Target, arsenate reductase ArsC: MDDKKLKILFLCTGNACRSQMAEGWTRYLKNDVIEVFSAGVETHGVDPKAMAVMKEAGVDISHHRSKHVSEFQDKQMDVVITVCDNAKESCPYFPFAGKKVHRGFEDPPALAKEIRKRGGDEQEQLDCYRKVRDEIRGFVEKLPDNVLS

Starting minibinder: MSALERRIKKMTRAEKKREAKMLRELLRDYRLFIAQIARIKNRHARNGDYGEAYEFDKKYLPSLFRKYRAALRRYRVVKRLL

Modelled complex:
């Protein structure tokens, strides 16, 4: 019997934070039913604060790599999920004939930048990462049913 | 007649209409994505990041253009046989 996991690709612009958190949570919580990937269009590595707050929650993403979405052009995905905040940024366009889902989350690097500008300390910056980390966990806990109609 | 044309001729009219709609959206997505990738490449070149700009020209853009042309070919056949 060739039981195939559902293949899900998470996209954000940089593949540094939100899509990496989503990949980490999905592999941790749903590895038995989902084969997960993440990618971006302007990759510069995984955000150290994202790694730190995921480790606090018991999920090690230190081995994750930022990946350009073109690496996935020839993979057959079942679902592509964009996690950008459409109100504040343009989501990557990915030419994909299958199921596309959008679930936007705030951008922790951008939030942390605003916190630094007003004099906020490191813990205040990490708190915005923790908030988004936990929102992403909540979304992933309902996978795959919440993206299959 | 190509294998592609043979497969499309076997489709019902309703199936062809759905395929044409899907291909229009896919072709639009390809155009937007290629434009986005080109803008990123050009930004790297303007910033002096020539290694990165070269990667886009050699690794990402040629494959995207091939896939776009293949989708466009299929769309044209579907529309013609509709």
């Amino acid at each position: 019997m060739d039981d195939k996991k559902l293949k899900i690709l998470f996209l954000c612009t940089g593949n540094a934070c939100r899509s990496q958190m989503a990949e980490g949570w999905t592999r941790y919580l749903k590895n038995d039913v989902i084969e997960v990937f993440s990618a971006g269009v302007e990759t510069h590595g995984v955000d150290p604060k994202a790694m730190a707050v995921m480790k606090e929650a018991g999920v090690d993403i230190s081995h994750h790599r930022s990946k350009h979405v073109s690496e996935f052009q020839d993979k057959q995905m079942d679902v592509v999920i964009t996690v950008c905040d459409n109100a504040k940024e343009s989501c990557p366009y990915f030419p994909f004939a299958g199921k596309k889902v959008h679930r936007g989350f705030e951008d922790p690097p951008a939030l942390a930048k605003e916190i630094r500008k007003r004099g906020g300390d490191e813990q205040e910056q990490l708190d915005c990462y923790r908030k988004v980390r936990d929102e992403i966990r909540g979304f992933v806990e309902k996978l795959p049913d919440n993206v299959l109609s | 007649m190509s294998a592609l044309e043979r497969r499309i001729k076997k489709m019902t009219r309703a199936e062809k209409k759905r395929e044409a709609k899907m291909l229009r959206e896919l072709l639009r997505d390809y155009r937007l994505f290629i434009a986005q990738i080109a803008r990123i490449k050009n930004r790297h070149a303007r910033n002096g990041d020539y290694g990165e700009a070269y990667e886009f020209d050699k690794k990402y853009l040629p494959s995207l253009f091939r896939k776009y042309r293949a989708a466009l070919r299929r769309y044209r056949v579907v529309k013609r046989l509709l």

Every structure and binding outcome here is predicted by computation rather than measured.

## Mutant 1: Q36R

With Q36R in the binder, is binding to the target tightened or loosened?

Result: Loosened, by prediction. In the parent (the best design so far, kept until a mutant beats it), Q36 on helix 2 hydrogen-bonds to the backbone of target Y93. The mutant has no reliable pose, perhaps because arginine is too long to reproduce that bond.

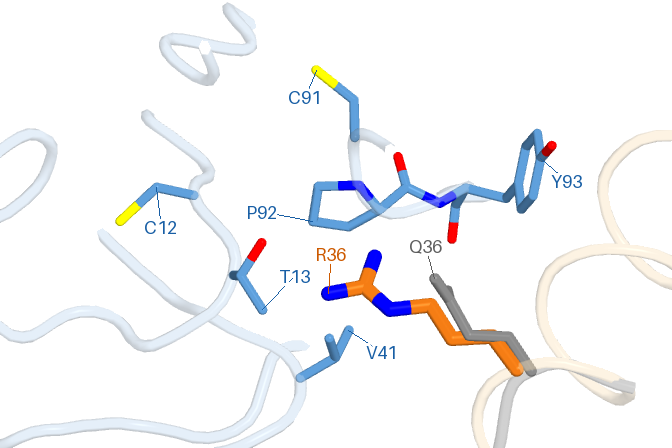
Q36R laid onto the parent's pose, with the old side chain gray, the new one orange and target residues, including C91, P92 and Y93, blue. Throughout, dashed lines are the polar contacts of just the one model drawn; the description keeps to bonds found in a majority of the models.

## Mutant 2: R43A

Does the R43A mutant bind more tightly or more loosely than the parent?

Result: Neither; it is predicted to bind about as well. Alanine gives up the salt bridge from helix 2 to target E42, suggesting that this charge pair contributes little.

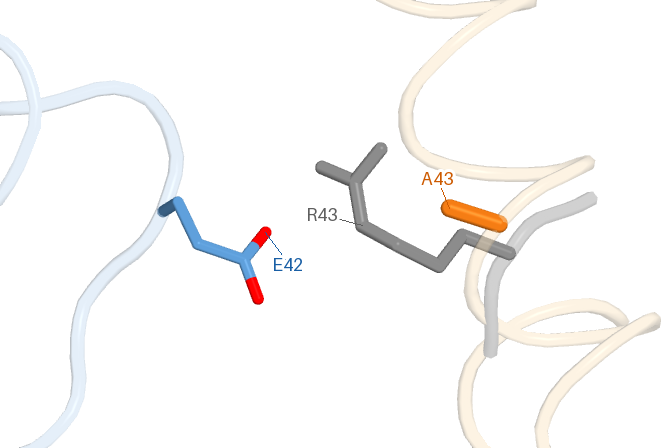
R43A beside target E42.

## Mutant 3: Q36P

Is the Q36P mutant at least as good as the parent?

Result: No, its predicted binding falls short, and its placement is uncertain. Proline cannot donate glutamine's hydrogen bond to the backbone of target Y93, and it may also distort helix 2.

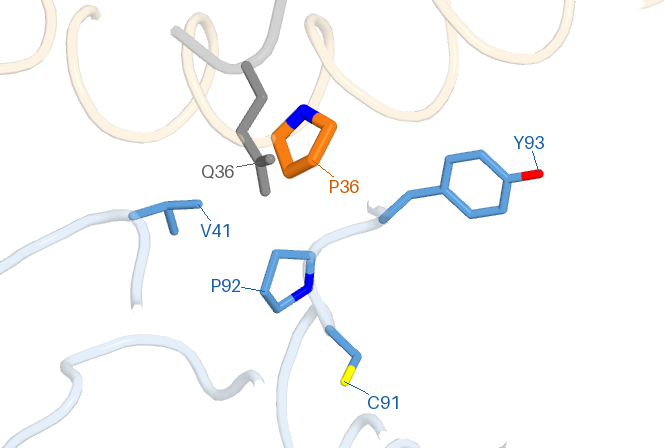
Q36P with target V41, C91, P92 and Y93.

## Mutant 4: L32W

Does binding survive L32W intact?

Result: No, it weakens in the model. Binder L32, on helix 2, rests against target Y93. With tryptophan no dependable pose emerges, so crowding by the larger ring is only a plausible explanation.

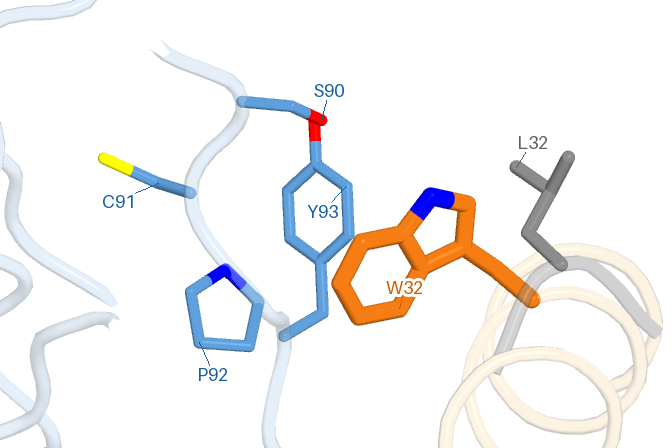
L32W with target S90, C91, P92 and Y93.

## Mutant 5: Q36L

Is Q36L bad news for binding?

Result: Yes, predicted binding suffers, and the binder cannot be placed with confidence. Leucine is close to glutamine in size but cannot hydrogen-bond to the backbone of target Y93, which suggests that the amide itself matters.

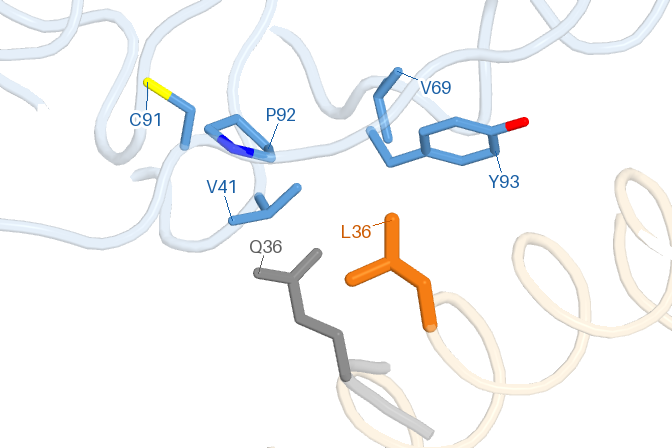
Q36L near target V41, P92 and Y93.

## Mutant 6: F33W

Is this binder improved by F33W?

Result: It appears not; computed binding worsens. Binder F33, on helix 2, sits against a hydrophobic patch formed by target V69, Y93 and P95. The mutant's pose is unresolved, and tryptophan may be too bulky for this space.

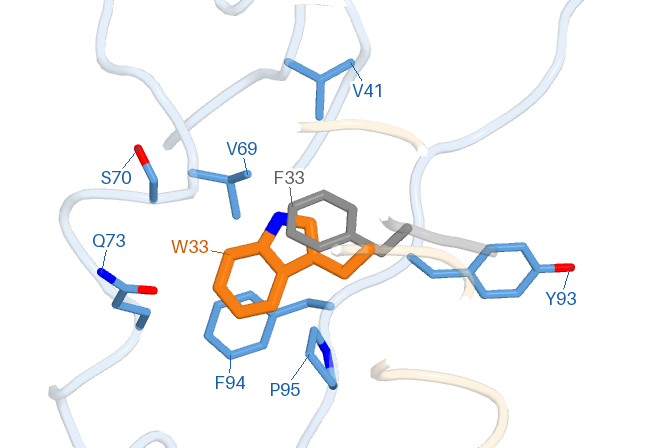
F33W among target V69, Y93, F94 and P95.

## Mutant 7: K67R

Does K67R tighten or loosen binding?

Result: It tightens it, by the look of the prediction. Binder K67, on helix 3, lies against target Q73 and forms a salt bridge with target D74. Arginine keeps both interactions and adds a hydrogen bond to Q73, probably because its broad guanidinium group can serve both neighbors. Elsewhere, binder Q36 gains a hydrogen bond to the backbone of target C91. This mutant becomes the parent.

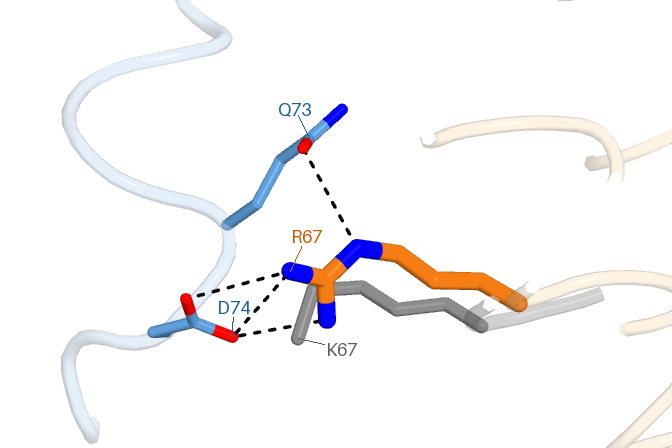
K67R with target Q73 and D74.

## Mutant 8: F33L

Compared with the new parent, does F33L hold the target more tightly or more loosely?

Result: Neither; modelled binding is about the same. Leucine still covers target V69, Y93 and P95 but no longer reaches V41, and binder S63 and R67 lose hydrogen bonds to target Q73. A smaller hydrophobic side chain seems adequate nonetheless. The parent keeps F33.

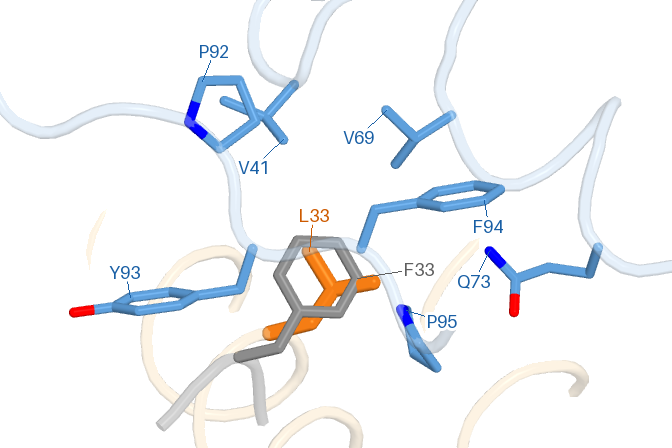
F33L among target V41, V69, Y93 and P95.

## Mutant 9: M22R

Does M22R clear the bar set by the parent?

Result: No, it is predicted to fall short. Methionine and arginine both contact target A97 from helix 2, so the contacts do not explain the loss. A charge may be less welcome beside that nonpolar residue.

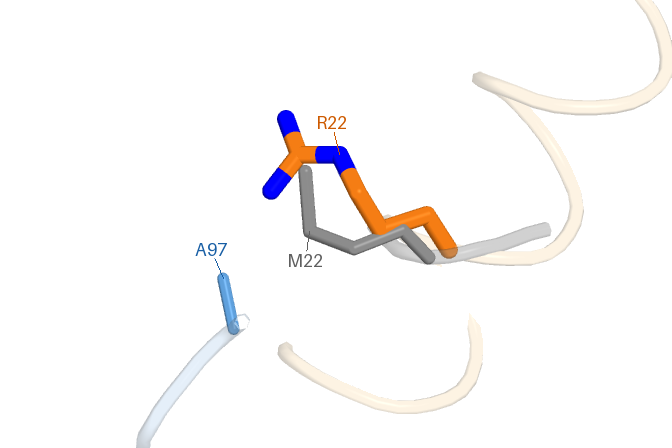
M22R beside target A97.

## Mutant 10: A35P

Does binding come through A35P intact?

Result: Yes, essentially intact in the prediction. Neither residue makes lasting contact with the target, though binder F33 loses touch with target V69. Proline usually strains a helix, so this tolerance in helix 2 deserves caution. The mutation is not kept.

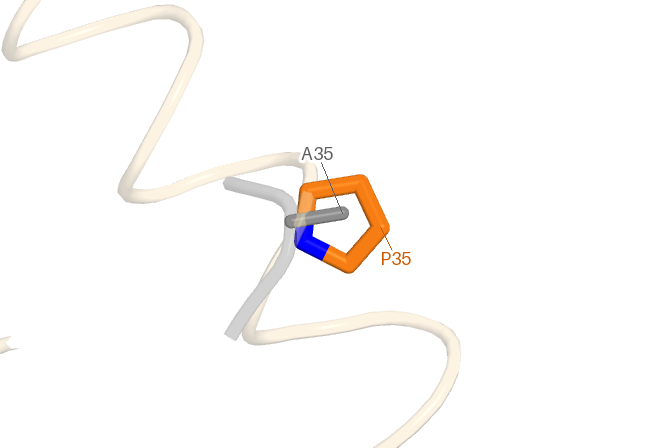
A35P, with no target residue close enough to be drawn.

## Mutant 11: D29L

Does D29L spell trouble for binding?

Result: Yes, predicted binding suffers badly. Binder D29, on helix 2, leans on target P95 and forms a salt bridge with target K100. Leucine yields no trustworthy pose, and the loss of that charge pair is the likely cause.

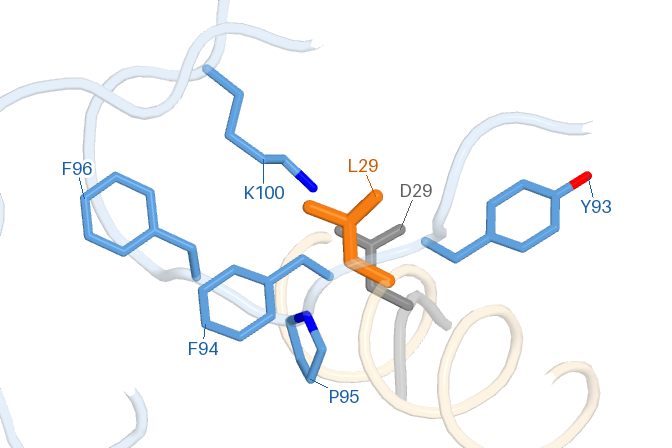
D29L laid onto the parent's pose, near target P95, F96 and K100.

## Mutant 12: L64V

Does L64V make this a better binder?

Result: Apparently not; modelled binding worsens. Both side chains only graze target Q73 from helix 3, but binder F33 loses its contact with target V41. Valine is shorter and less suited to helices, so it may act indirectly by shifting the binder's own packing.

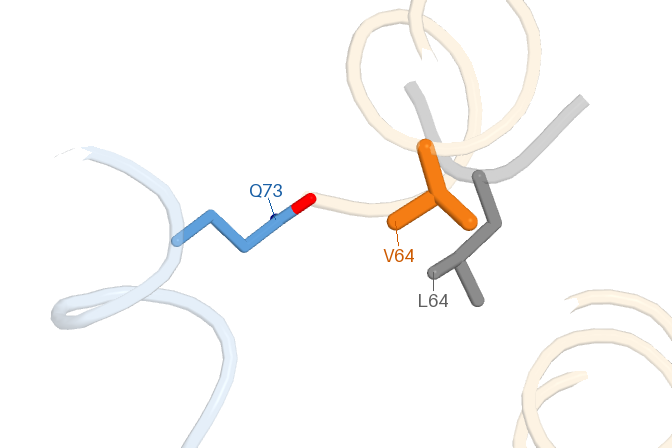
L64V beside target Q73.

## Mutant 13: Q36R

On the parent carrying K67R, does Q36R tighten or loosen binding?

Result: It loosens it greatly, according to the prediction. Here binder Q36 hydrogen-bonds to the backbone of target C91 and Y93. Arginine again leaves the pose in doubt, suggesting that a hydrogen-bond donor also needs suitable length and shape.

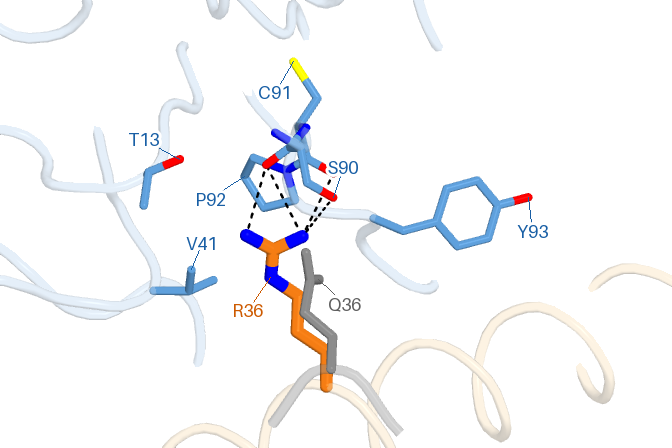
Q36R near target S90, C91, P92 and Y93.

## Mutant 14: Q36F

Does the Q36F mutant bind more tightly or more loosely than the parent?

Result: Far more loosely, as computed. Phenylalanine settles against target V41, S90 and P92, but the hydrogen bonds to the backbone of target C91 and Y93 are gone. Nonpolar contact appears to be a poor substitute for them.

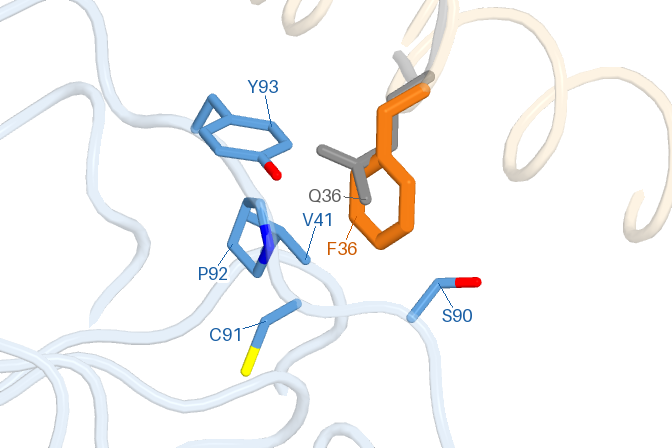
Q36F with target V41, S90, C91, P92 and Y93.

## Mutant 15: F56R

Does the F56R mutant measure up to the parent?

Result: Yes, and it far surpasses it in predicted binding. Binder F56, on helix 3, only brushes target V41 and H68, whereas arginine lies against H68 and hydrogen-bonds to it. A long polar side chain probably suits this histidine better. Binder L26 also gains contact with target A97, and binder Y60 with target V69 and Q73, suggesting a closer fit overall. This mutant becomes the parent.

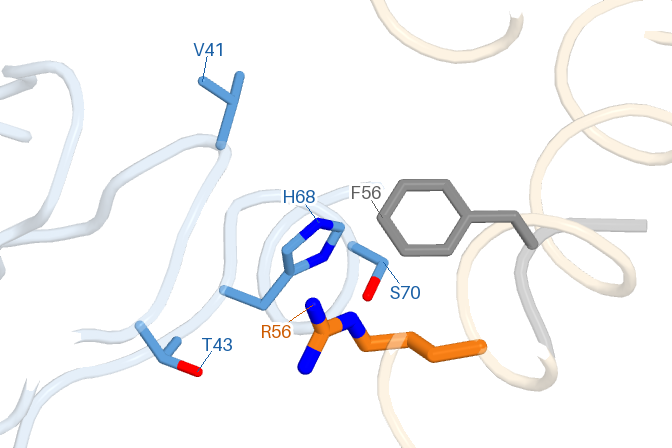
F56R with the old binder laid onto the new pose, near target V41, T43, H68 and S70.

## Mutant 16: I37V

Is binding preserved with I37V?

Result: Yes, it is expected to stay about the same. Binder I37, on helix 2, touches target V41, while the shorter valine does not reliably reach the target. That contact seems dispensable, but with nothing gained the parent keeps I37.

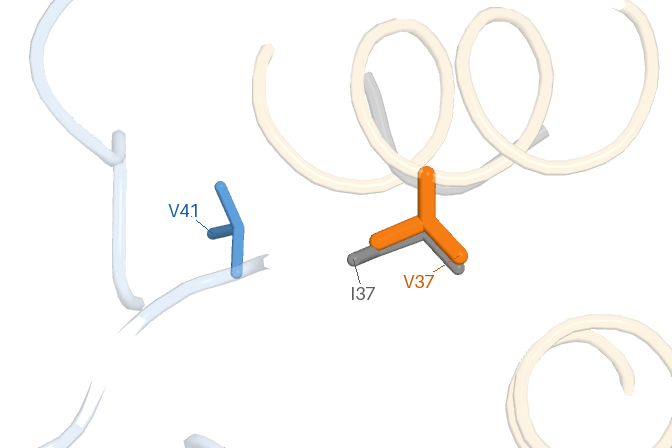
I37V beside target V41.

## Mutant 17: R43H

Is R43H bad news for binding?

Result: No, the prediction is neutral. Histidine loses the salt bridge to target E42 with little apparent cost, as alanine does. The parent keeps R43.

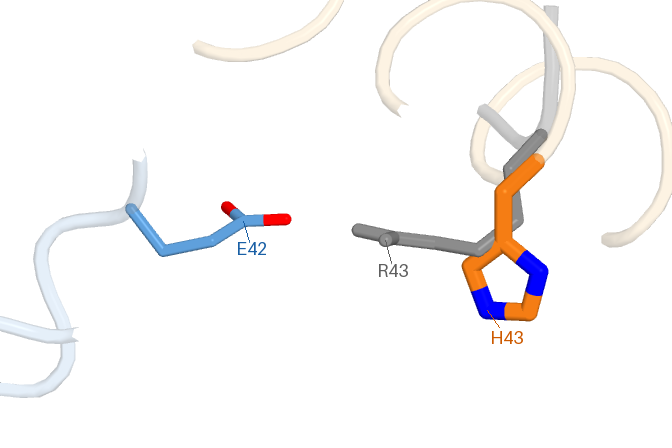
R43H beside target E42.

## What the predictions favor

The best design carries K67R and F56R, and is predicted to bind far better than the start: MSALERRIKKMTRAEKKREAKMLRELLRDYRLFIAQIARIKNRHARNGDYGEAYERDKKYLPSLFRRYRAALRRYRVVKRLL

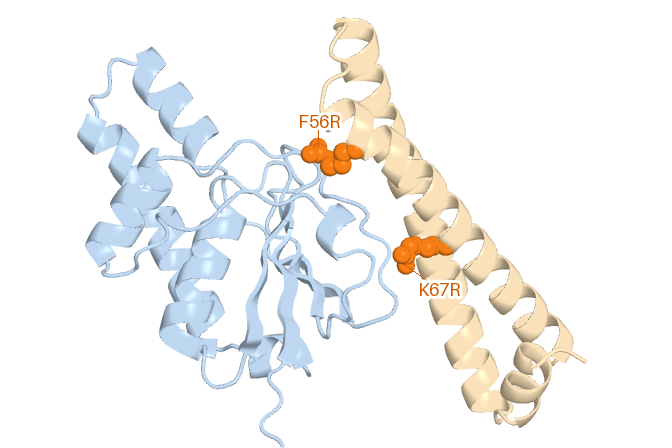
The whole final complex, with the target pale blue, the binder pale orange and the side chains from F56R and K67R as orange spheres.

On binder helix 3, the predictions favor arginine at 56, hydrogen-bonding to target H68, and at 67, engaging target Q73 and D74. On helix 2, they favor glutamine at 36 for the backbone of target Y93, and aspartate at 29 for target K100. Between these polar anchors they favor hydrophobic side chains that fit the target loop around Y93 and P95: leucine at 32, and phenylalanine or leucine at 33.

Binder positions 35, 37 and 43 tolerate the mutations tried. The predictions argue against tryptophan at 32 or 33, arginine at 22 and valine at 64, and most strongly against trading D29 for leucine or replacing Q36.